# Substitutions in an antibody Fv against TcaA

The target is the teicoplanin resistance associated membrane protein TcaA of Staphylococcus aureus.

Target sequence: MKNKLIEFFAGYSLANNAAFNQSDFDFVSSYIKKGSSFYDDVKKRVSKGSLMMISSPQIIDAEKHGDKITATVRLINENGKQVDKEYELEQGSQDRLQLIKTSEK

Starting Fv, numbered sequentially along each chain: VH: QVQLQESGPGLVAPSQSLSITCTVSGFSYTSLPANWVRQPPGKGLEWLGMIFPDGITYYNSALKSRLSISKDNSKSQVFLKMNSLHTDDTARYYCARVGEYIIFYWGQGTTVTVSS VL: DIVLTQSPASLSASVGETVTITCRASGNILGDLAWYQQKQGKSPQLLVYYGGKVADGVPSRFSGSGSGTQYSLKINSLQPDDFGSYYCQHFNYPYTFGGGTKLEIK

The two are predicted to dock like this:
């Protein structure tokens, strides 16, 4: 479970930052569950250029509850500042992980 | 561990197409993009493009019109195709995947020579 | 697109010397930078990731530093095995490389 989360956040951070740098939500769309409020929020932020960058992600903590996973991720944001963010993920078909929610700690 | 092995044609004539297969093993491929890089003899590394797990592709803008990247998840394979080859396309071609950190895990590469 | 300017392009140094190779980004890459060593005929090998973290199995004489747009790779006490080419790479799409530094041991 932890190795899958580390790989997920490596892929997600690359895709997220590309989406903002290129103004193209398609970079990151597969990492976020379609239909979630987070999906719509990120799509809107990308279209408006409201940066939300994720660099050097480090998994600090993770808990699994059924098909839901909560992860605390330490990262460098768009202002170059280290922050901790909480992410909620869902494990879907074929063991695919997708984000459904995030909040700052 | 992630292992990557490139397989390509070796020698190809100008104006023809190049096809290279990358076989990936070692873990799940549902979250990580795959990348292609080349290196002409005696020269630097050039990023060619990538494919995300959902199949969406992005390419080096200078080469985009000649490149196609695809994959077959059931065989854990990623493919590079390059059309309209020139002798300047002679290079060692690498596949690479993002690993547990934001870094590339590199294959050994395969040399392609474009010559008459 | 972000351009990495790597310097010097080539460098000669003696065994036991300390050298520094630099990589300057045209925009802030937030520490998303790796350093690779490449021996002739081989694939690139990771030395440093996230701008300053040394990869497992890499000798302690290698170190990376930097933030924002300025990054360095330092090699203390050069050994004969250290000659080869060195590349930086950023991960703020597209994932381009610096031009390389060829290190020759005198």
């Amino acid at each position: 479970m932890k190795n899958k989360l580390i790989e997920f956040f490596a892929g997600y951070s690359l895709a997220n930052n590309a989406a903002f740098n290129q103004s193209d939500f398609d970079f990151v769309s597969s990492y976020i569950k379609k239909g979630s409020s987070f999906y719509d929020d990120v799509k809107k932020r990308v279209s408006k250029g409201s940066l939300m960058m994720i660099s050097s992600p480090q998994i600090i903590d993770a808990e699994k509850h059924g098909d839901k996973i909560t992860a605390t991720v330490r990262l460098i944001n768009e202002n170059g500042k280290q922050v901790d963010k909480e992410y909620e993920l869902e494990q879907g078909s074929q063991d695919r992980l997708q984000l459904i929610k995030t909040s700052e700690k | 561990q992630v292992q990557l092995q490139e397989s390509g044609p070796g020698l190809v004539a100008p104006s023809q197409s190049l096809s290279i297969t990358c076989t990936v093993s070692g873990f799940s491929y549902t979250s990580l993009p795959a990348n292609w890089v080349r290196q002409p003899p005696g020269k630097g590394l050039e990023w060619l493009g990538m494919i995300f797990p959902d199949g969406i592709t992005y390419y080096n803008s200078a080469l985009k019109s000649r490149l196609s990247i695809s994959k077959d998840n059931s065989k854990s394979q990623v493919f590079l195709k390059m059309n309209s080859l020139h002798t300047d396309d002679t290079a060692r071609y690498y596949c690479a995947r993002v690993g547990e950190y934001i870094i590339f895990y590199w294959g050994q590469g395969t040399t392609v020579t474009v010559s008459s | 697109d972000i351009v990495l300017t790597q310097s010097p392009a080539s460098l000669s140094a003696s065994v036991g010397e300390t050298v520094t190779i630099t990589c300057r980004a045209s925009g802030n890459i937030l520490g998303d930078l790796a350093w690779y060593q490449q021996k002739q005929g081989k694939s690139p090998q990771l030395l440093v990731y996230y701008g300053g973290k040394v990869a497992d199995g890499v000798p302690s004489r290698f170190s990376g530093s930097g933030s924002g747009t300025q990054y360095s790779l330092k090699i203390n006490s050069l050994q004969p095995d250290d000659f080869g080419s060195y590349y930086c790479q950023h991960f703020n799409y597209p994932y381009t490389f610096g031009g390389g530094t060829k290190l020759e041991i005198k």

All structures are computed models, and all binding outcomes are predictions rather than measurements.

## Heavy-chain F27L/Y58D, light-chain L30A

Once these substitutions are made, the Fv is predicted to grip TcaA more loosely than the starting design, the first incumbent. Heavy-chain D58 loses tyrosine's hydrogen bonds to target D24 and the target F27 backbone, while heavy-chain L27 leaves target E7. Light-chain A30 trades target M53 and S55 for I76. Any of these losses could contribute.

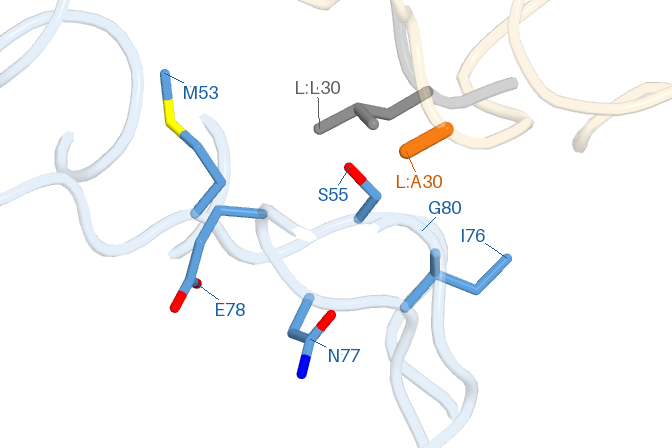
Light-chain L30A near target M53, S55 and I76, with the old side chain gray, the new orange and the target blue. Only one of the repeated predictions is pictured each time, with dashes for its possible hydrogen bonds; the text follows the consensus of the predictions, so the two can differ.

## Heavy-chain L32K, light-chain L30V/Y93L

Calculations indicate that this set strongly disfavors complex formation. Heavy-chain K32 gains a salt bridge to target E7, but light-chain V30 loses target M53, and light-chain L93 loses target Q22 and F27. The charge pair apparently cannot offset the lost packing.

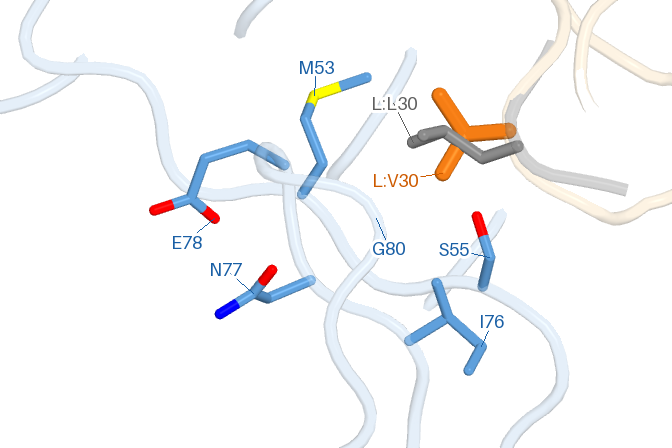
Light-chain L30V near target M53 and S55.

## Heavy-chain S31D/V98R, light-chain Y93F

Should these substitutions be made, recognition is expected to deteriorate sharply. The mutant cannot be placed reliably, so contacts offer no explanation. Heavy-chain V98 ordinarily rests against target L14, where a long, charged arginine may fit poorly.

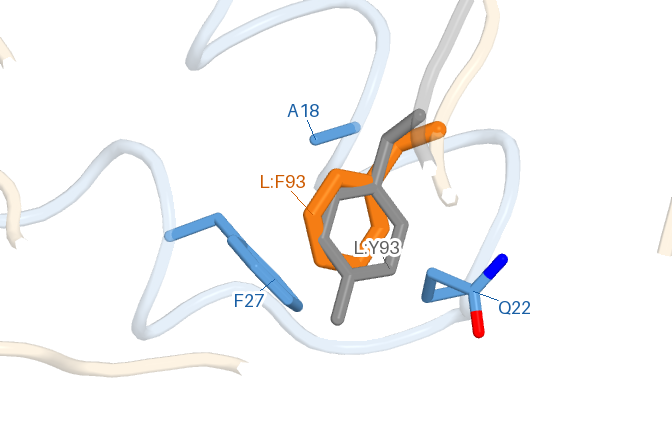
Light-chain Y93F near target A18, Q22 and F27.

## Heavy-chain E100M, light-chain Y50L/F91M

This mutant is predicted to be about as good a binder as the incumbent, which stays. Heavy-chain M100 extends glutamate's contact with target I6 to N3 and E7. Light-chain L50 retains target S56, while light-chain M91 only grazes target L14. Gains and losses may cancel.

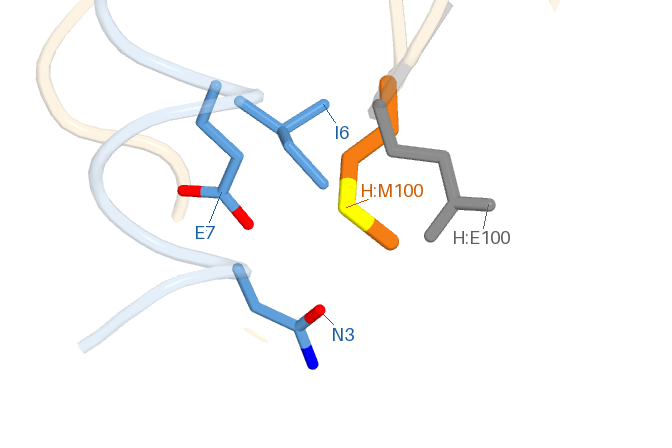
Heavy-chain E100M near target N3, I6 and E7.

## Heavy-chain P53Y/D54H/Y58L

Given these CDR-H2 substitutions, computed binding stays roughly level, and the incumbent stands. Heavy-chain L58 gives up tyrosine's hydrogen bonds but lies against target Q22 and F27. Heavy-chain H54 adds a possibly compensating hydrogen bond to target S30, while heavy-chain Y53 finds no lasting partner.

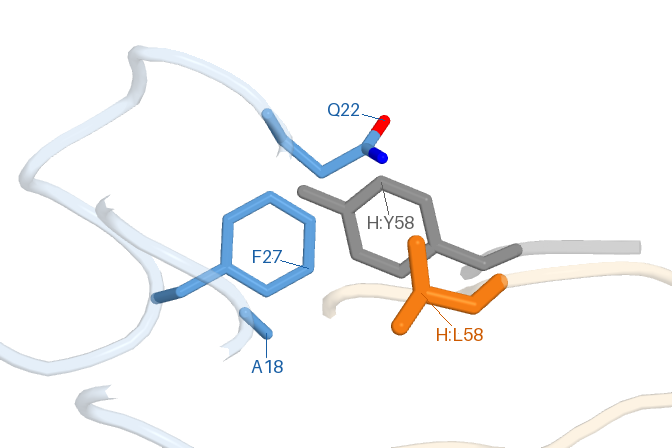
Heavy-chain Y58L near target A18, Q22 and F27, with the old binder overlaid on the new pose.

## Heavy-chain F52I, light-chain L30Y/F91L

Grafting these substitutions onto the incumbent loosens its modeled grip. Heavy-chain I52 loses phenylalanine's contacts with target A15, F27 and Y31, and light-chain L91 scarcely reaches target L14. Light-chain Y30 meets target M53 and E78. Removing two rings from a hydrophobic helical surface is a plausible cause.

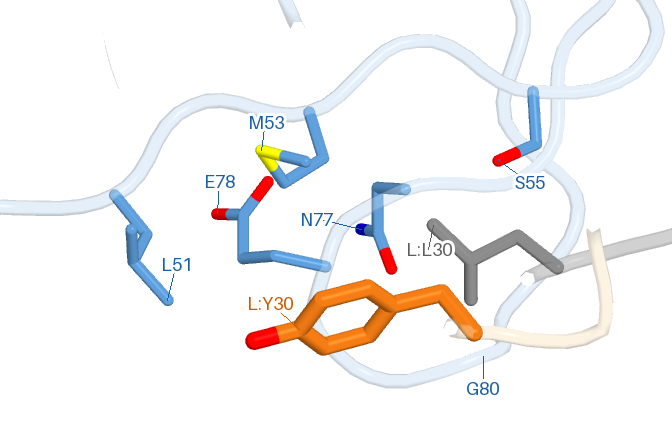
Light-chain L30Y near target M53, S55 and E78.

## Light-chain L30Y/N92D

By calculation, this pair strongly disfavors complex formation. No dependable arrangement of the complex emerges, leaving the cause uncertain. Light-chain N92 originally brushes target N17 and N21, and a negative charge there may be poorly accommodated.

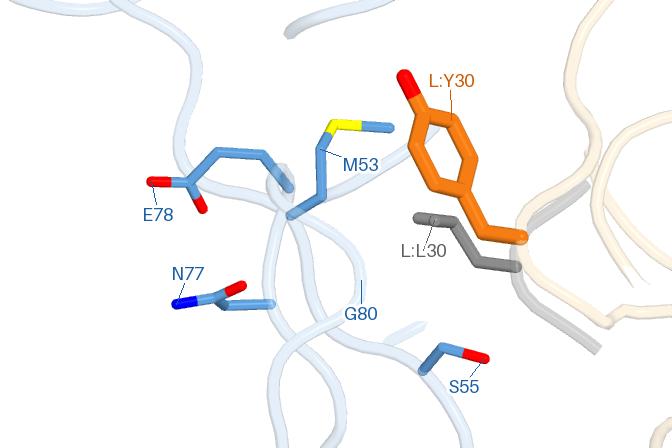
Light-chain L30Y near target M53, S55 and G80.

## Heavy-chain F27N, light-chain L30S

With this pair, recognition is expected to deteriorate. Heavy-chain N27 loses target E7, and light-chain S30 replaces leucine's packing against target M53 and S55 with glancing contacts. These small polar side chains probably bury less surface.

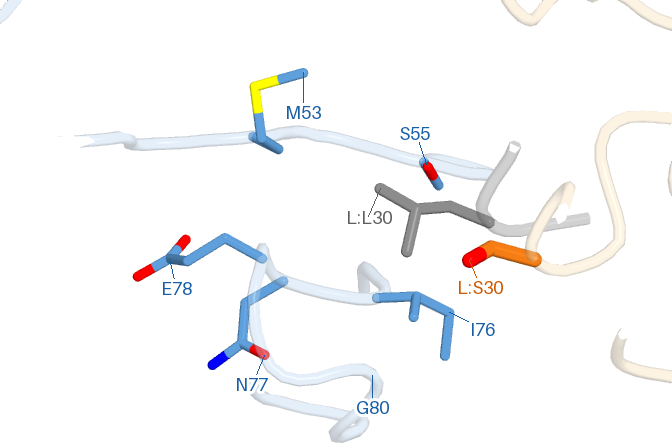
Light-chain L30S near target M53, S55 and I76.

## Heavy-chain I56P, light-chain L30Y

This mutant is a better predicted binder than the incumbent and replaces it. Heavy-chain P56 keeps target D26 and adds target F27. Light-chain Y30 spreads over target M53, I76 and G80, and its backbone hydrogen-bonds to target S56. The same tyrosine appears in two poorer mutants, so its value may depend on the accompanying substitutions.

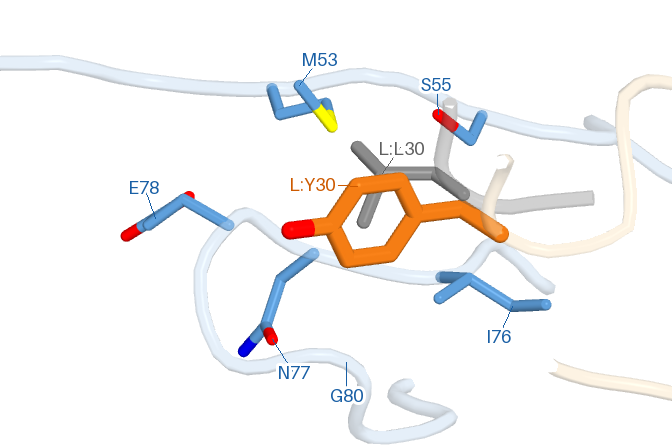
Light-chain L30Y near target M53, I76 and G80.

## Heavy-chain Y105I, light-chain D32K/Y50L

Once these substitutions are made, the predicted grip is far looser than the incumbent's. Light-chain D32 hydrogen-bonds to target S55 and S56, and lysine, whose side chain cannot accept such bonds, abolishes this network. That is probably the main cost, although light-chain L50 also loses target P57, and heavy-chain I105 loses a faint contact with target E7.

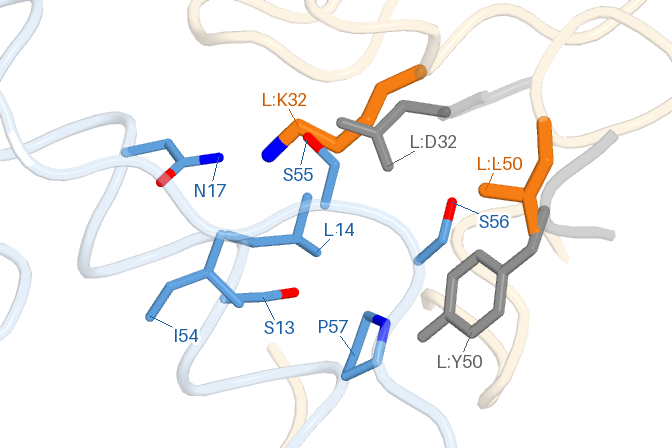
Light-chain D32K/Y50L near target S55, S56 and P57.

## Heavy-chain S31N/Y101L, light-chain Y50W

Calculations indicate that this combination disfavors complex formation. Heavy-chain N31 gains a backbone hydrogen bond to target Y31, but heavy-chain L101 releases target I6, and light-chain W50 releases target P57. The lost nonpolar contacts may outweigh the new bond.

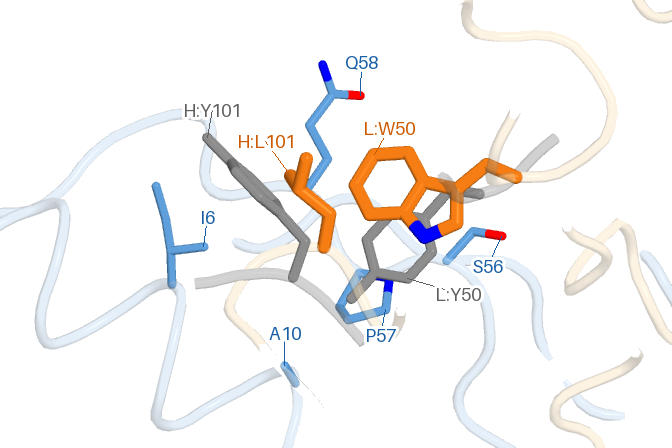
Light-chain Y50W and heavy-chain Y101L near target I6, S56 and P57.

## Heavy-chain M50A/D54G

Should this pair be introduced, recognition is expected to improve, and it is carried forward. The contacts do not readily explain why: heavy-chain G54 forfeits hydrogen bonds to target S29 and S30, and neither residue at heavy-chain position 50 steadily touches TcaA. Smaller residues may let CDR-H2 settle differently. Elsewhere, light-chain Y50 gains a hydrogen bond to the target P57 backbone.

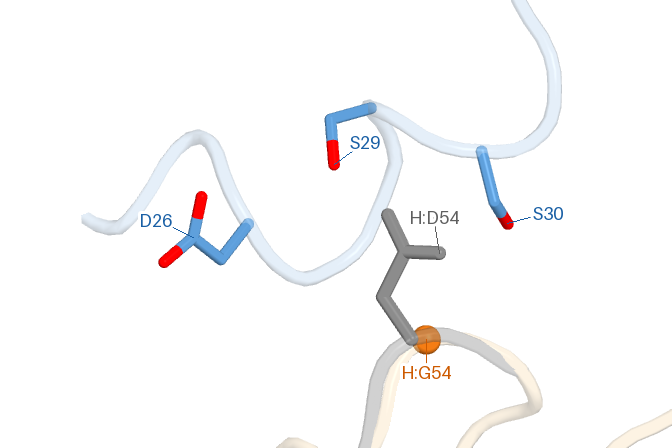
Heavy-chain D54G near target D26, S29 and S30.

## Heavy-chain L32Y/A34V/E100L

This mutant is predicted to bind better and becomes the incumbent. Heavy-chain E100 holds a negative charge close to target E7. Leucine removes it and covers target N3, I6 and E7, plausibly exchanging repulsion for packing, though its effect is not isolated. Heavy-chain Y32 preserves contact with target E7, while heavy-chain V34 stays off the interface.

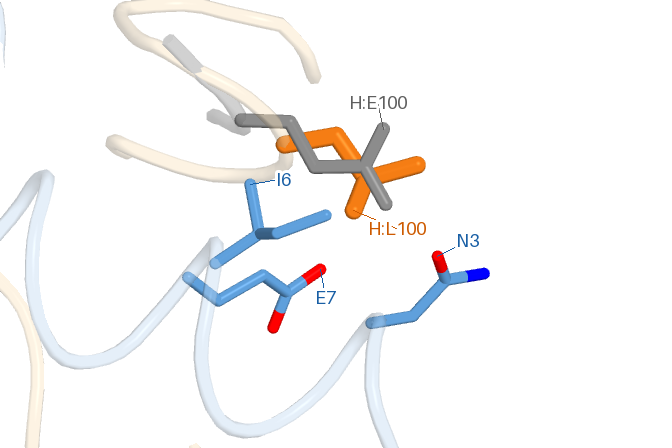
Heavy-chain E100L near target N3, I6 and E7.

## Heavy-chain A50M/I102A, light-chain G31K

Given these substitutions, computed binding drops. Heavy-chain A102 only skims target L14, which isoleucine covers, and restored heavy-chain M50 makes no steady contact. Light-chain K31 keeps the backbone hydrogen bond to target S56 and adds target I76, suggesting that the cost lies in the heavy chain.

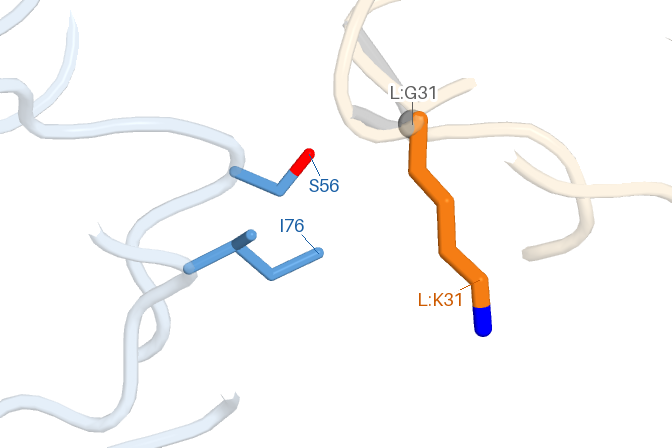
Light-chain G31K near target S56 and I76.

## Heavy-chain Y58T/Y101G/I103L

Grafting this set onto the incumbent improves its modeled grip, and all three substitutions are kept. Heavy-chain T58 retains target F27 but loses target A18, N21 and Q22. Heavy-chain G101 largely relinquishes target I6, and heavy-chain L103 stays off the interface. These shrinking contacts do not explain the gain, although heavy-chain P33 now meets target G11, perhaps reflecting a closer fit.

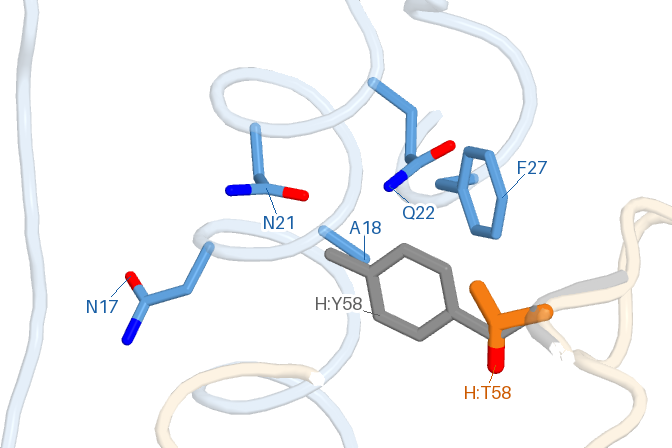
Heavy-chain Y58T near target A18, N21, Q22 and F27.

## Light-chain Y49W/Y50N

With this pair, the Fv is predicted to grip about as tightly as the incumbent, which is retained. Light-chain W49, in the framework, makes fuller contact with target I6. Light-chain N50 keeps target S56 and swaps packing against target P57 for a hydrogen bond to its backbone, apparently an even exchange overall.

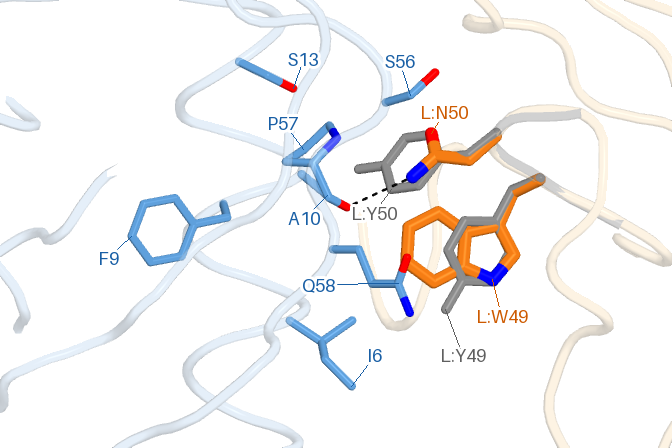
Light-chain Y49W/Y50N near target I6, S56 and P57.

## Heavy-chain Y32F/Y105I, light-chain G31V

Calculations indicate that this set strongly disfavors complex formation. Heavy-chain Y32 and Y105 both hydrogen-bond to target E7 in the incumbent, and neither replacement has the necessary hydroxyl. Light-chain V31 also loses the backbone hydrogen bond to target S56. Weakening both polar sites together probably accounts for the large decline.

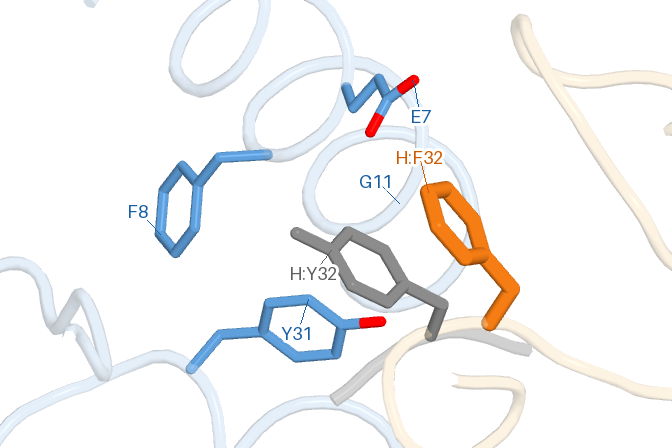
Heavy-chain Y32F near target E7 and G11.

## Heavy-chain P33M/V98Y

Should this pair be introduced, recognition is expected to deteriorate. Heavy-chain M33 trades target G11 for L14, which heavy-chain Y98 also reaches while keeping target A10. Meanwhile, heavy-chain L100 loses target N3 and I6, and heavy-chain I102 loses target L14. The added bulk may push CDR-H3 off the helix.

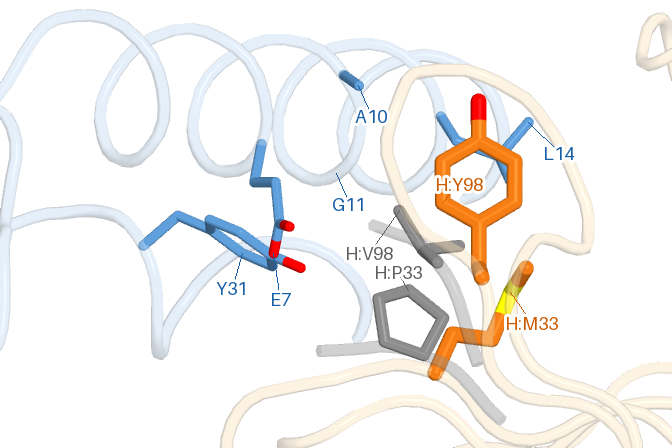
Heavy-chain P33M/V98Y near target A10, G11 and L14.

## Heavy-chain L32Y/A34V/M50A/D54G/I56P/Y58T/E100L/Y101G/I103L, light-chain L30Y

These accumulated substitutions define the best design, which has a confidently modeled interface and is predicted to bind far better than the starting Fv.

Final sequence: VH: QVQLQESGPGLVAPSQSLSITCTVSGFSYTSYPVNWVRQPPGKGLEWLGAIFPGGPTTYNSALKSRLSISKDNSKSQVFLKMNSLHTDDTARYYCARVGLGILFYWGQGTTVTVSS VL: DIVLTQSPASLSASVGETVTITCRASGNIYGDLAWYQQKQGKSPQLLVYYGGKVADGVPSRFSGSGSGTQYSLKINSLQPDDFGSYYCQHFNYPYTFGGGTKLEIK

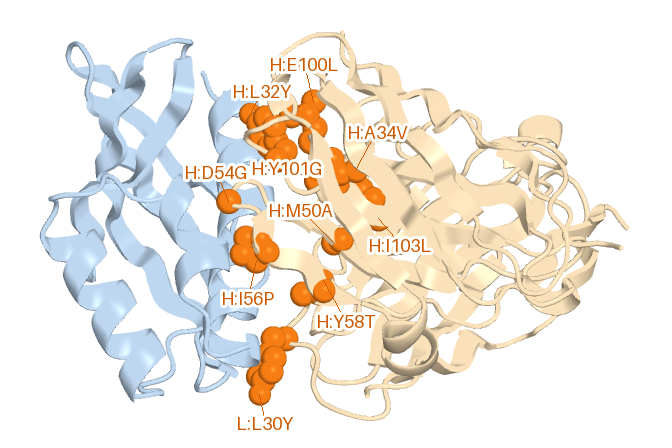
The final complex, with TcaA pale blue, the Fv pale orange and side chains that differ from the start as orange spheres.

The predictions favor hydrogen-bond donors and a complementary charge around target E7, supplied by heavy-chain Y32, Y105 and R97, with nonpolar heavy-chain L100 alongside. At the target S55–S56 loop, they favor the short acceptor light-chain D32 and backbone bonds from light-chain Y30 and G31. Light-chain Y30 also covers target I76 and G80.

Between these polar sites, the models favor hydrophobic cover. Heavy-chain V98 meets target A10, while heavy-chain F52, heavy-chain I102 and light-chain F91 surround target L14. Compact heavy-chain P56 and T58 suit target F27, and small residues at heavy-chain positions 50, 54 and 101 accompany predicted gains.

Because every mutant combines substitutions, individual effects remain inferences. The predictions argue against reversing the charge of light-chain D32, removing the hydroxyls around target E7, enlarging heavy-chain V98, or shrinking heavy-chain F52, heavy-chain I102 or light-chain residue 30.